The target is Hcp, the type VI secretion system tube protein, from Hyphomicrobiales.

Target sequence: MAEDRTYLKLDGVDGEVTDAKFTKQIQIIGEVTWSVSNMGAGLGAGGASGASGGAKADFSDISFMKRVDRTTPVFMQACATGKHFENAVFSEVETAGDGTSNLRRETKLTDVMVRSFARSGDVDSVHFTFSKIEYKYIERDSKGKETPHSAAYDLAKAQKV

Starting minibinder sequence: DRIEREVKEGAENMSWEEFIRKYYEVLEKFEKERGRKLTKEEKSAVFSRAGQIYLKAQREKNQ

The two are predicted to dock like this:
Amino acid sequence: MAEDRTYLKLDGVDGEVTDAKFTKQIQIIGEVTWSVSNMGAGLGAGGASGASGGAKADFSDISFMKRVDRTTPVFMQACATGKHFENAVFSEVETAGDGTSNLRRETKLTDVMVRSFARSGDVDSVHFTFSKIEYKYIERDSKGKETPHSAAYDLAKAQKV
Amino acid sequence: DRIEREVKEGAENMSWEEFIRKYYEVLEKFEKERGRKLTKEEKSAVFSRAGQIYLKAQREKNQ
């Protein structure tokens, strides 16, 4: 727990991580944050309205911080120009007592753009947009057996309900 | 050009989700008209240009 690490693999961008399993990825500082809410839940269900889609998912951007590194100019330019990245993958890794690195959570984004970028001292603050998010939690029992639990949401399809 | 123009209409009032839906709608029409799918590199370039238009429109709205 005290040794948790989070890495970002961003298509076409080489970071400074030297860990053998995460070579050239980007090291994240602190937490990767996102939320989803359903602001219309319960409004259309009991009404006489024909609006079947009264409840809609509202995802925040993905918010995170990274160390200022060689990718900092890349993020600045990407934000300014609206550069598209096909995939971004956040890997939340726990170091086991025997030194083994275990992936615990994975967040995969499709069609990523940098909505905002801010540099302050040695820290870059970043917000990503996306067209699809996949979240995986890896359950690990006392014997080391891993069971993945995952779900995904595609923003492009939300309006067709 | 065409994709950029269609996105530019109303971009300042689109949510991100609306932009994404519009982008894929226009892309599908363009691929059908060409008779072939765009490569990954082509799609990325088109998305990037459309996204820049969207982001610029959003910044101008919020001045």

All structures and binding effects described here are computed, and none has been measured.

The first trial, Q52M+Q58E, makes the modelled interaction stronger. Both swaps lie in the binder's third helix. Gln52 rests against the target's Thr81, and the less polar Met52 extends that contact to Gly82. Gln58 has no lasting partner, whereas Glu58 forms a salt bridge with target Arg115, which the binder's Leu55 now also meets. Either swap could explain the gain. This variant becomes the template, the best design so far, on which further swaps are made.

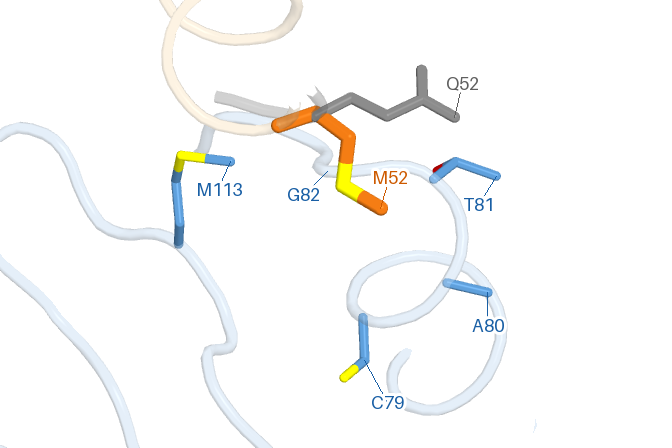
Q52M beside target Thr81 and Gly82, with the old side chain in gray, the new one in orange and target residues in blue. Each close-up shows one of several predicted models, with close polar atoms joined by dashes; only those that persist from model to model count as bonds in the text.

In trial 2, W16F+F47R+E58Q is strongly disfavored by the calculation, and no reliable complex emerges. In the template, Trp16 of the second helix lies against target Thr129 and hydrogen-bonds to the Phe130 backbone, Phe47 of the third helix covers target His84, Asp111 and Met113, and Glu58 pairs with Arg115. Any of these could be the critical loss. The template is kept.

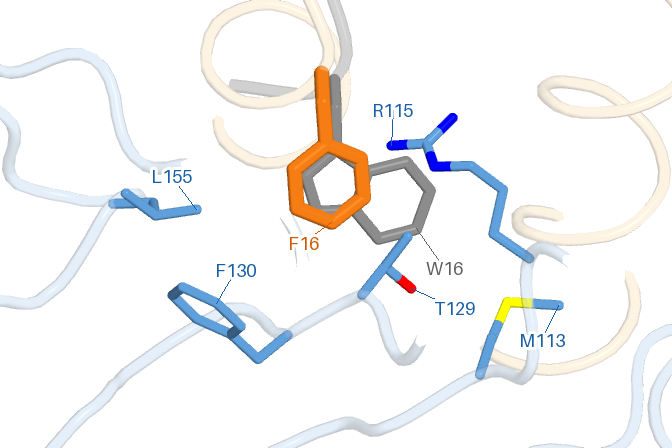
W16F laid onto the template's pose, near target Met113, Thr129 and Phe130.

F30H, in trial 3, is expected to help binding and joins the template. Neither phenylalanine nor histidine at this position in the second helix keeps contact with the target, so the interface does not explain the gain.

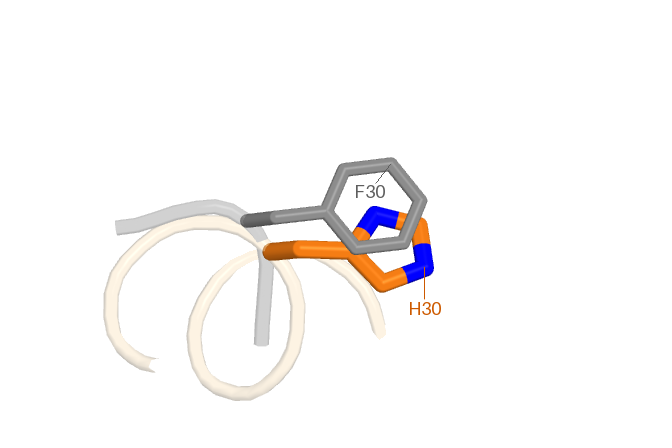
F30H, with no target residue close enough to be drawn.

With K8Y+S48D+M52R in trial 4, the modelled interaction gets weaker. Position 8, in the first helix, stays clear of the target. Ser48 hydrogen-bonds to the backbone of target Gly82, whereas Asp48 bonds to that of His84. Met52 lies along target Ala80, Thr81 and Gly82, but Arg52 only grazes Thr81. The binder shifts, gaining a salt bridge from its Glu17 to target Lys56 while losing contact with Leu155 and Gln159. Charged side chains may suit the patch around Gly82 poorly, though neither is tested alone. The swaps are dropped.

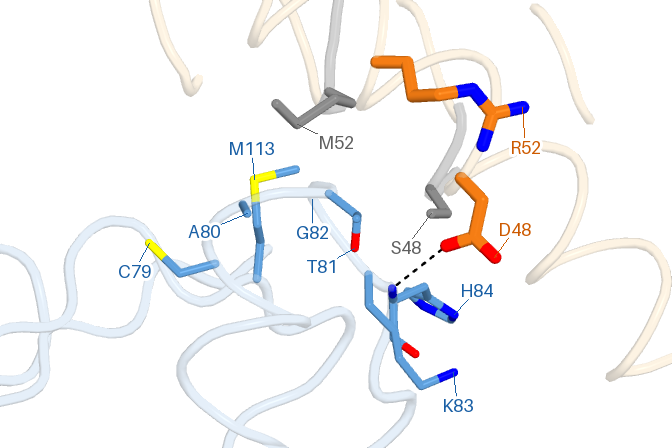
S48D and M52R beside the target stretch from Cys79 to His84.

Trial 5 tests W16F alone, and it is expected to hurt binding severely. The complex can no longer be placed with confidence. Phenylalanine is aromatic but smaller than tryptophan, and it lacks the ring NH that can bond to the backbone of target Phe130. That bond, the broad ring against Thr129, or both probably anchor the binder, and this swap could by itself account for trial 2. Trp16 stays.

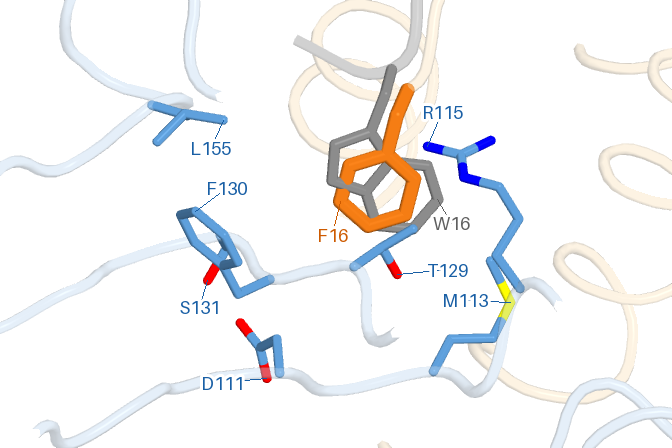
W16F near target Met113, Thr129, Phe130 and Ser131.

The calculation favors E9P in trial 6, and the template takes it up. Position 9 sits in a binder loop and has no stable target contact before or after. Proline may stiffen the loop, but the contacts offer no explanation.

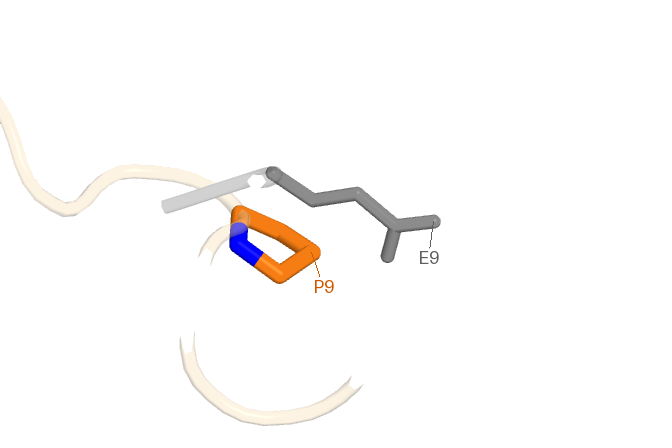
E9P, with no target residue near enough to show.

In trial 7, R21K makes the modelled interaction much weaker, leaving no dependable binding pose. Arg21, in the second helix, lies against target Lys56 and Ala156. Lysine keeps the positive charge with a slightly shorter reach, and these contacts do not explain so large an effect from so mild a swap. The template retains Arg21.

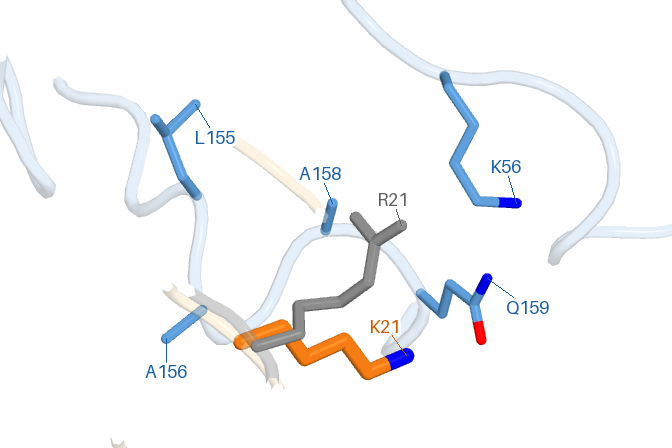
R21K laid onto the template's pose, near target Lys56, Ala156 and Gln159.

E17S+E42Q, in trial 8, leaves the modelled interaction essentially unchanged. Glu17, in the second helix, touches target Leu155 but sits near the like-charged Asp58. Ser17 removes that repulsion while only brushing Ala57 and Leu155, so the two effects may cancel. Position 42, in the third helix, does not engage the target. Neither swap is adopted.

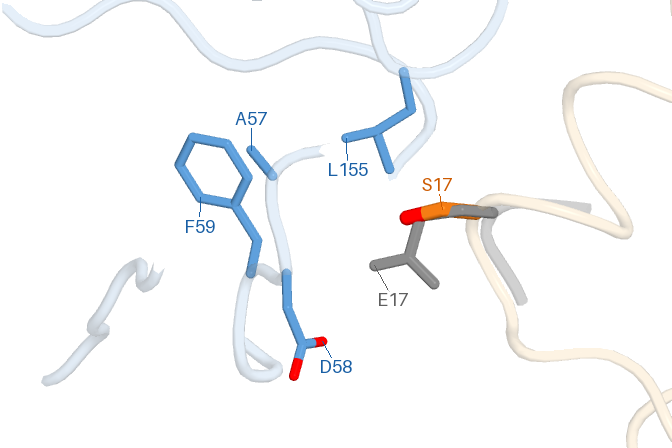
E17S near target Ala57, Asp58 and Leu155.

Trial 9, E17S+Y54V+K61R, is favored by the calculation. Ser17 again avoids the unfavorable charge pairing with target Asp58 and only just reaches Leu155. Positions 54 and 61, in the third helix, make no lasting target contact, although the binder's Trp16 now also lies against target Met113. Since E17S brought no gain in trial 8, the other swaps or the combination may be responsible. All three enter the template.

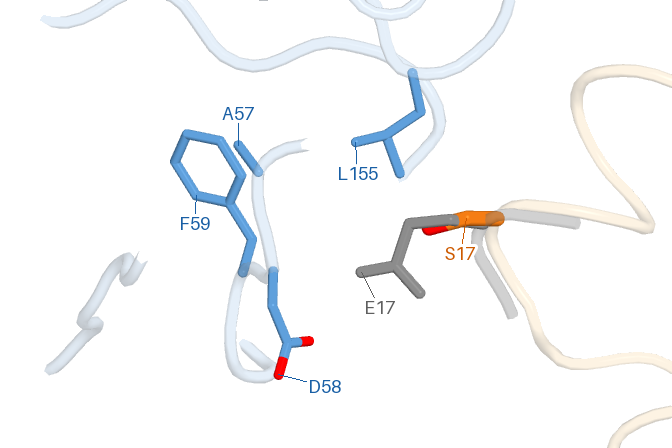
E17S beside target Asp58, Phe59 and Leu155.

In trial 10, E25A+E42Q is expected neither to help nor to hurt. Each swap removes a negative charge, from the second and third helices respectively, at a position with no stable target partner before or after. The template is unchanged.

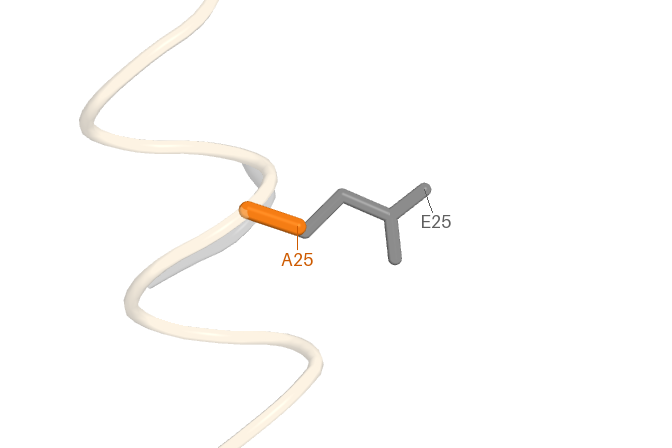
E25A, with no target residue within drawing distance.

The modelled interaction weakens with F47H in trial 11. His47 meets the same target residues as Phe47, namely His84, Asp111 and Met113. Its ring is smaller and more polar, so it probably covers this patch less well, particularly the nonpolar side chain of Met113. Phe47 is kept.

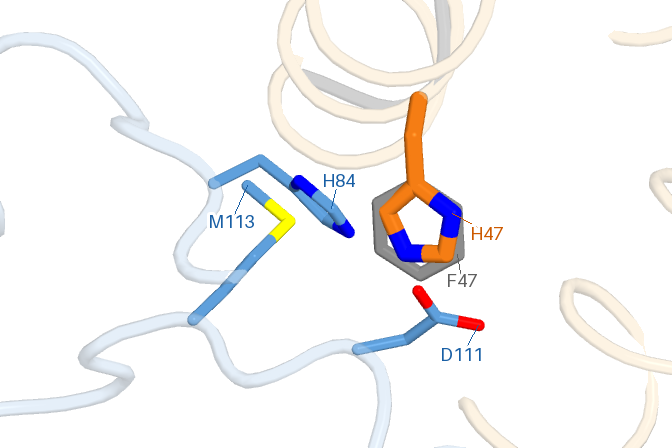
F47H among target His84, Asp111 and Met113.

E42Q alone, in trial 12, is neutral in the calculation and is not adopted. Neither the acid nor the amide holds a target contact, in agreement with trials 8 and 10.

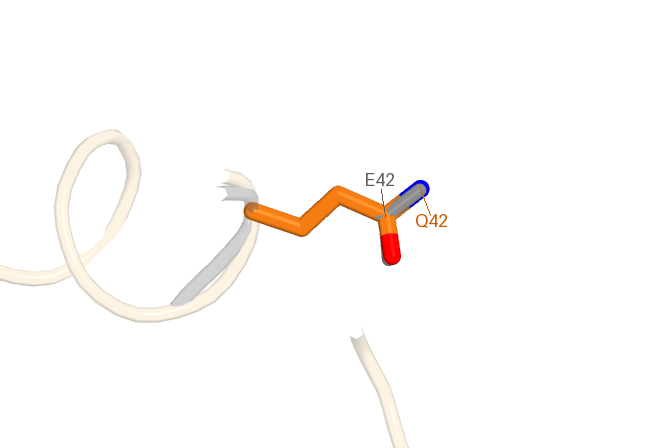
E42Q, with no target residue close enough to appear.

In trial 13, R21K+Y23F makes the modelled interaction stronger, and both swaps are carried forward. Arg21 touches target Ala156 but sits near the positive Lys56. Lys21 avoids that pairing and lies against Ala156 and Gln159, while the binder's Lys43 gains a salt bridge to target Asp111. Position 23, also in the second helix, stays off the target. The contrast with trial 7 suggests that the effect of R21K depends on the surrounding sequence, which now includes Phe23 and the swaps from trial 9. Neither swap can be credited alone.

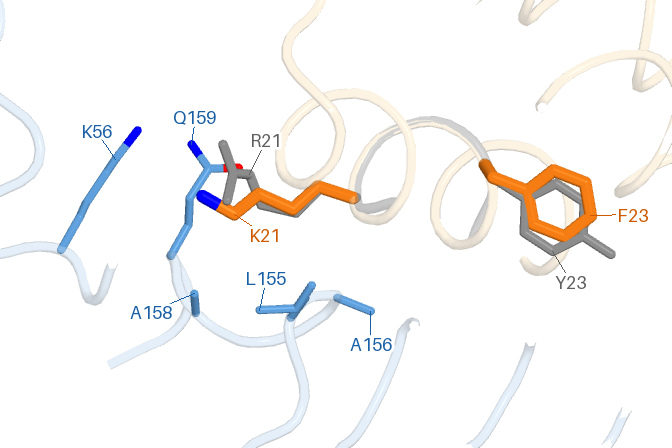
R21K and Y23F, with target Lys56, Ala156 and Gln159.

Trial 14, E28R+F47Y, is expected to make little difference. Glu28, in the second helix, only skims target Lys160, and Arg28 has no partner. Tyr47 keeps the contacts of Phe47 and adds a hydrogen bond to the backbone of target Asp111. The binder's Arg59 also bonds to the Arg115 backbone, but its Lys21 leaves Gln159 and its Leu55 leaves Met113. Gains and losses may balance, and the template stands.

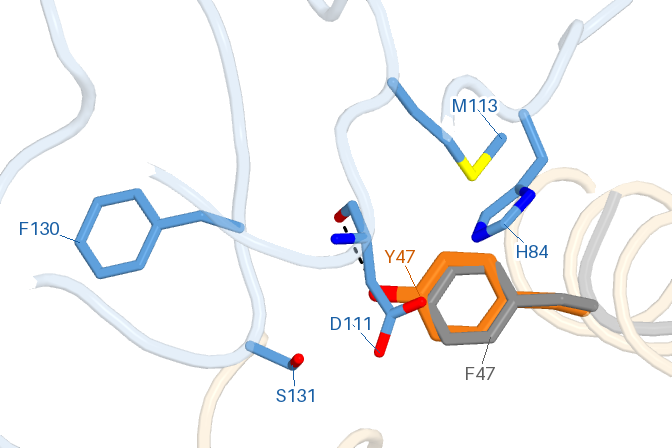
F47Y among target His84, Asp111, Met113 and Ser131.

With K21V in trial 15, the modelled interaction stays about the same. Valine rests against target Ala156 and Gln159 just as lysine does, which suggests that a positive charge is not needed here in this template. Lys21 remains.

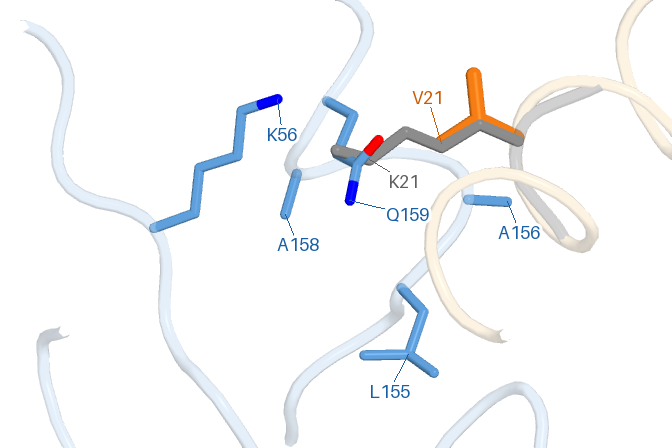
K21V beside target Ala156 and Gln159.

The calculation heavily disfavors I20H+S44N in trial 16 and finds no trustworthy pose. Ile20, in the second helix, nestles against target Ser131, Leu155 and Ala156, a largely nonpolar site that may not accept a polar ring. Ser44, in the third helix, touches and hydrogen-bonds to target His84, where asparagine may be too long. Their separate effects are unknown, and both swaps are discarded.

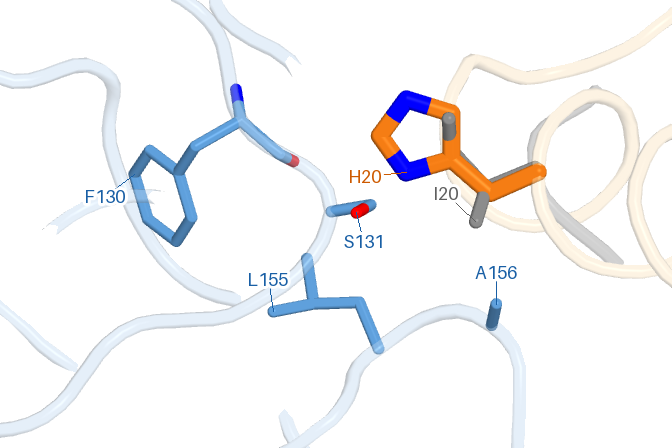
I20H near target Ser131, Leu155 and Ala156.

K21R+E25A, in trial 17, is neither favored nor disfavored by the calculation. Arg21 keeps the contact with target Ala156, gives up Gln159 and returns to the neighborhood of the like-charged Lys56, while position 25 still has no partner. Together with trial 15, this suggests that position 21 is now tolerant and that lysine may not be the main source of the gain in trial 13. The template stays as it is.

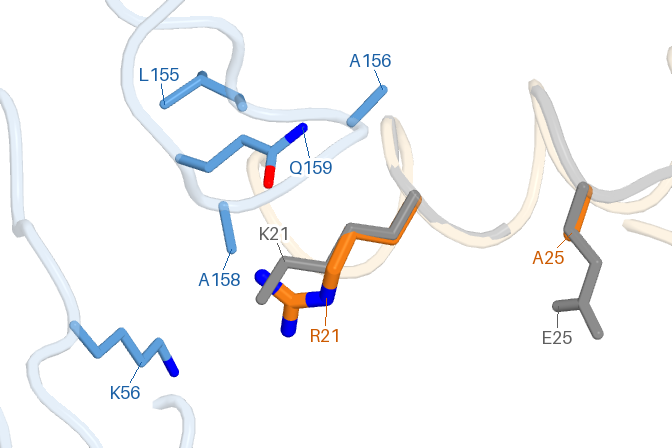
K21R and E25A, with target Lys56, Ala156 and Gln159.

In trial 18, I20V+S48T is expected to hurt binding. Val20 reaches the same target residues as Ile20, namely Ser131, Leu155 and Ala156, but with one carbon fewer it may fill the space less well. Thr48 keeps the hydrogen bond to the target's Gly82 backbone, presses against that residue and adds a bond to the His84 backbone. The contacts alone therefore do not explain the loss, and either swap could cause it. Neither is kept.

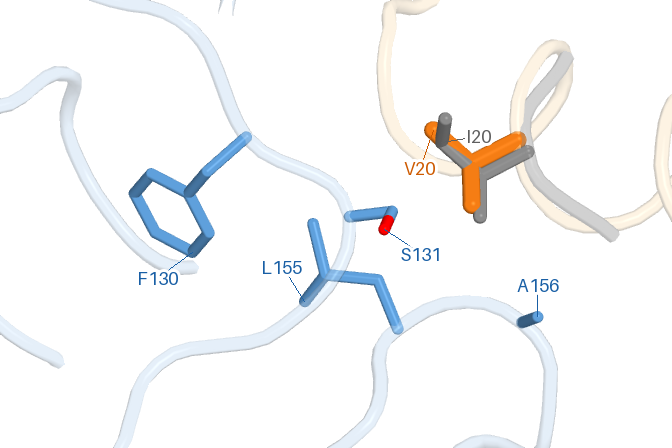
I20V beside target Phe130, Ser131, Leu155 and Ala156.

With K21R+G51E+E58H in trial 19, the modelled interaction gets far weaker and no credible complex forms. Gly51, in the third helix, lies just within reach of target Met113, where glutamate would add bulk and charge. His58 is unlikely to maintain the salt bridge that Glu58 makes with target Arg115. K21R, at the contact with Ala156 and Gln159, was tolerated in trial 17, so the other two swaps are the likelier causes. The template is retained.

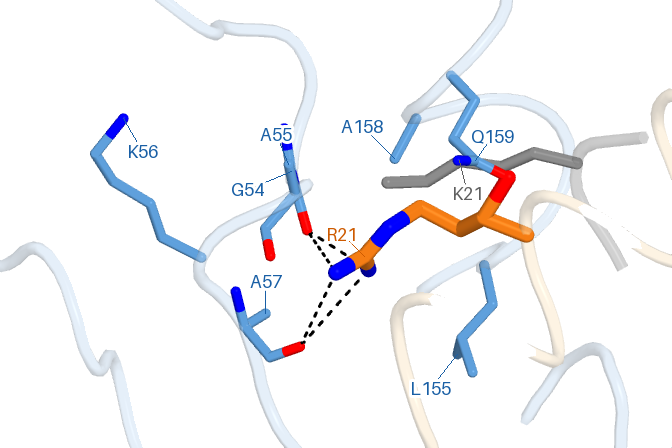
K21R near target Lys56, Leu155 and Gln159.

The best design overall is the template from trial 13, which carries E9P+E17S+R21K+Y23F+F30H+Q52M+Y54V+Q58E+K61R. Its predicted binding is much stronger than that of the starting design, and its interface is modelled with confidence.

Final sequence: DRIEREVKPGAENMSWSEFIKKFYEVLEKHEKERGRKLTKEEKSAVFSRAGMIVLKAERERNQ

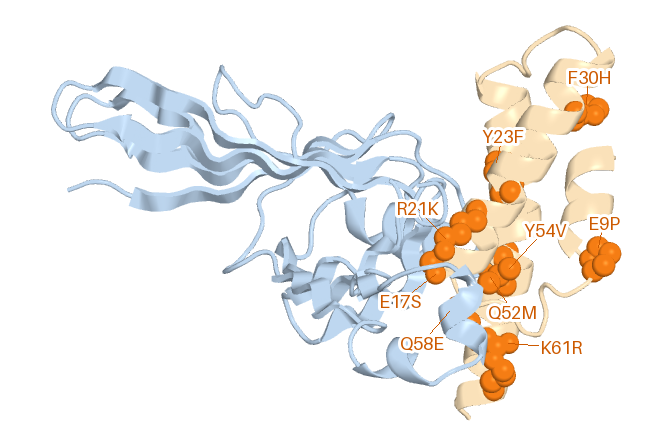
The whole final complex, with the target in pale blue, the binder in pale orange and the side chains that differ from the start as orange spheres.

Against Hcp, the predictions favor a binder that engages with two helices. The clearest requirement on the second helix is tryptophan at position 16, lying against target Met113 and Thr129 and hydrogen-bonding to the Phe130 backbone. Isoleucine at 20 appears to suit the site formed by target Ser131, Leu155 and Ala156, although its replacements are tested only alongside other swaps. Tyr24 hydrogen-bonds to target Asp111 and is never varied. Position 21, facing Ala156 and Gln159, accepts lysine, valine or arginine in the final background, but is sensitive in an earlier one.

On the third helix, the predictions favor a large aromatic ring at 47 over target His84, Asp111 and Met113, with phenylalanine preferred to histidine and tyrosine apparently tolerated. The best design has small serines at 44 and 48, bonding to target His84 and the Gly82 backbone, and nonpolar side chains at 52 and 55, against Thr81 and Gly82 and against Met113 and Arg115 respectively. Complementary charges complete the interface, pairing binder Lys40 with target Glu86, Lys43 with Asp111 and Glu58 with Arg115.

The calculation argues most directly against phenylalanine at 16 and histidine at 47. On the weaker evidence of combined swaps, it also disfavors charged residues at 47, 48, 51 and 52, a smaller or more polar residue at 20, a larger one at 44 or 48, and loss of the acid at 58. Extra hydrogen bonds do not guarantee a predicted gain, while swaps away from the target, such as E9P and F30H, can bring one that the contacts do not explain.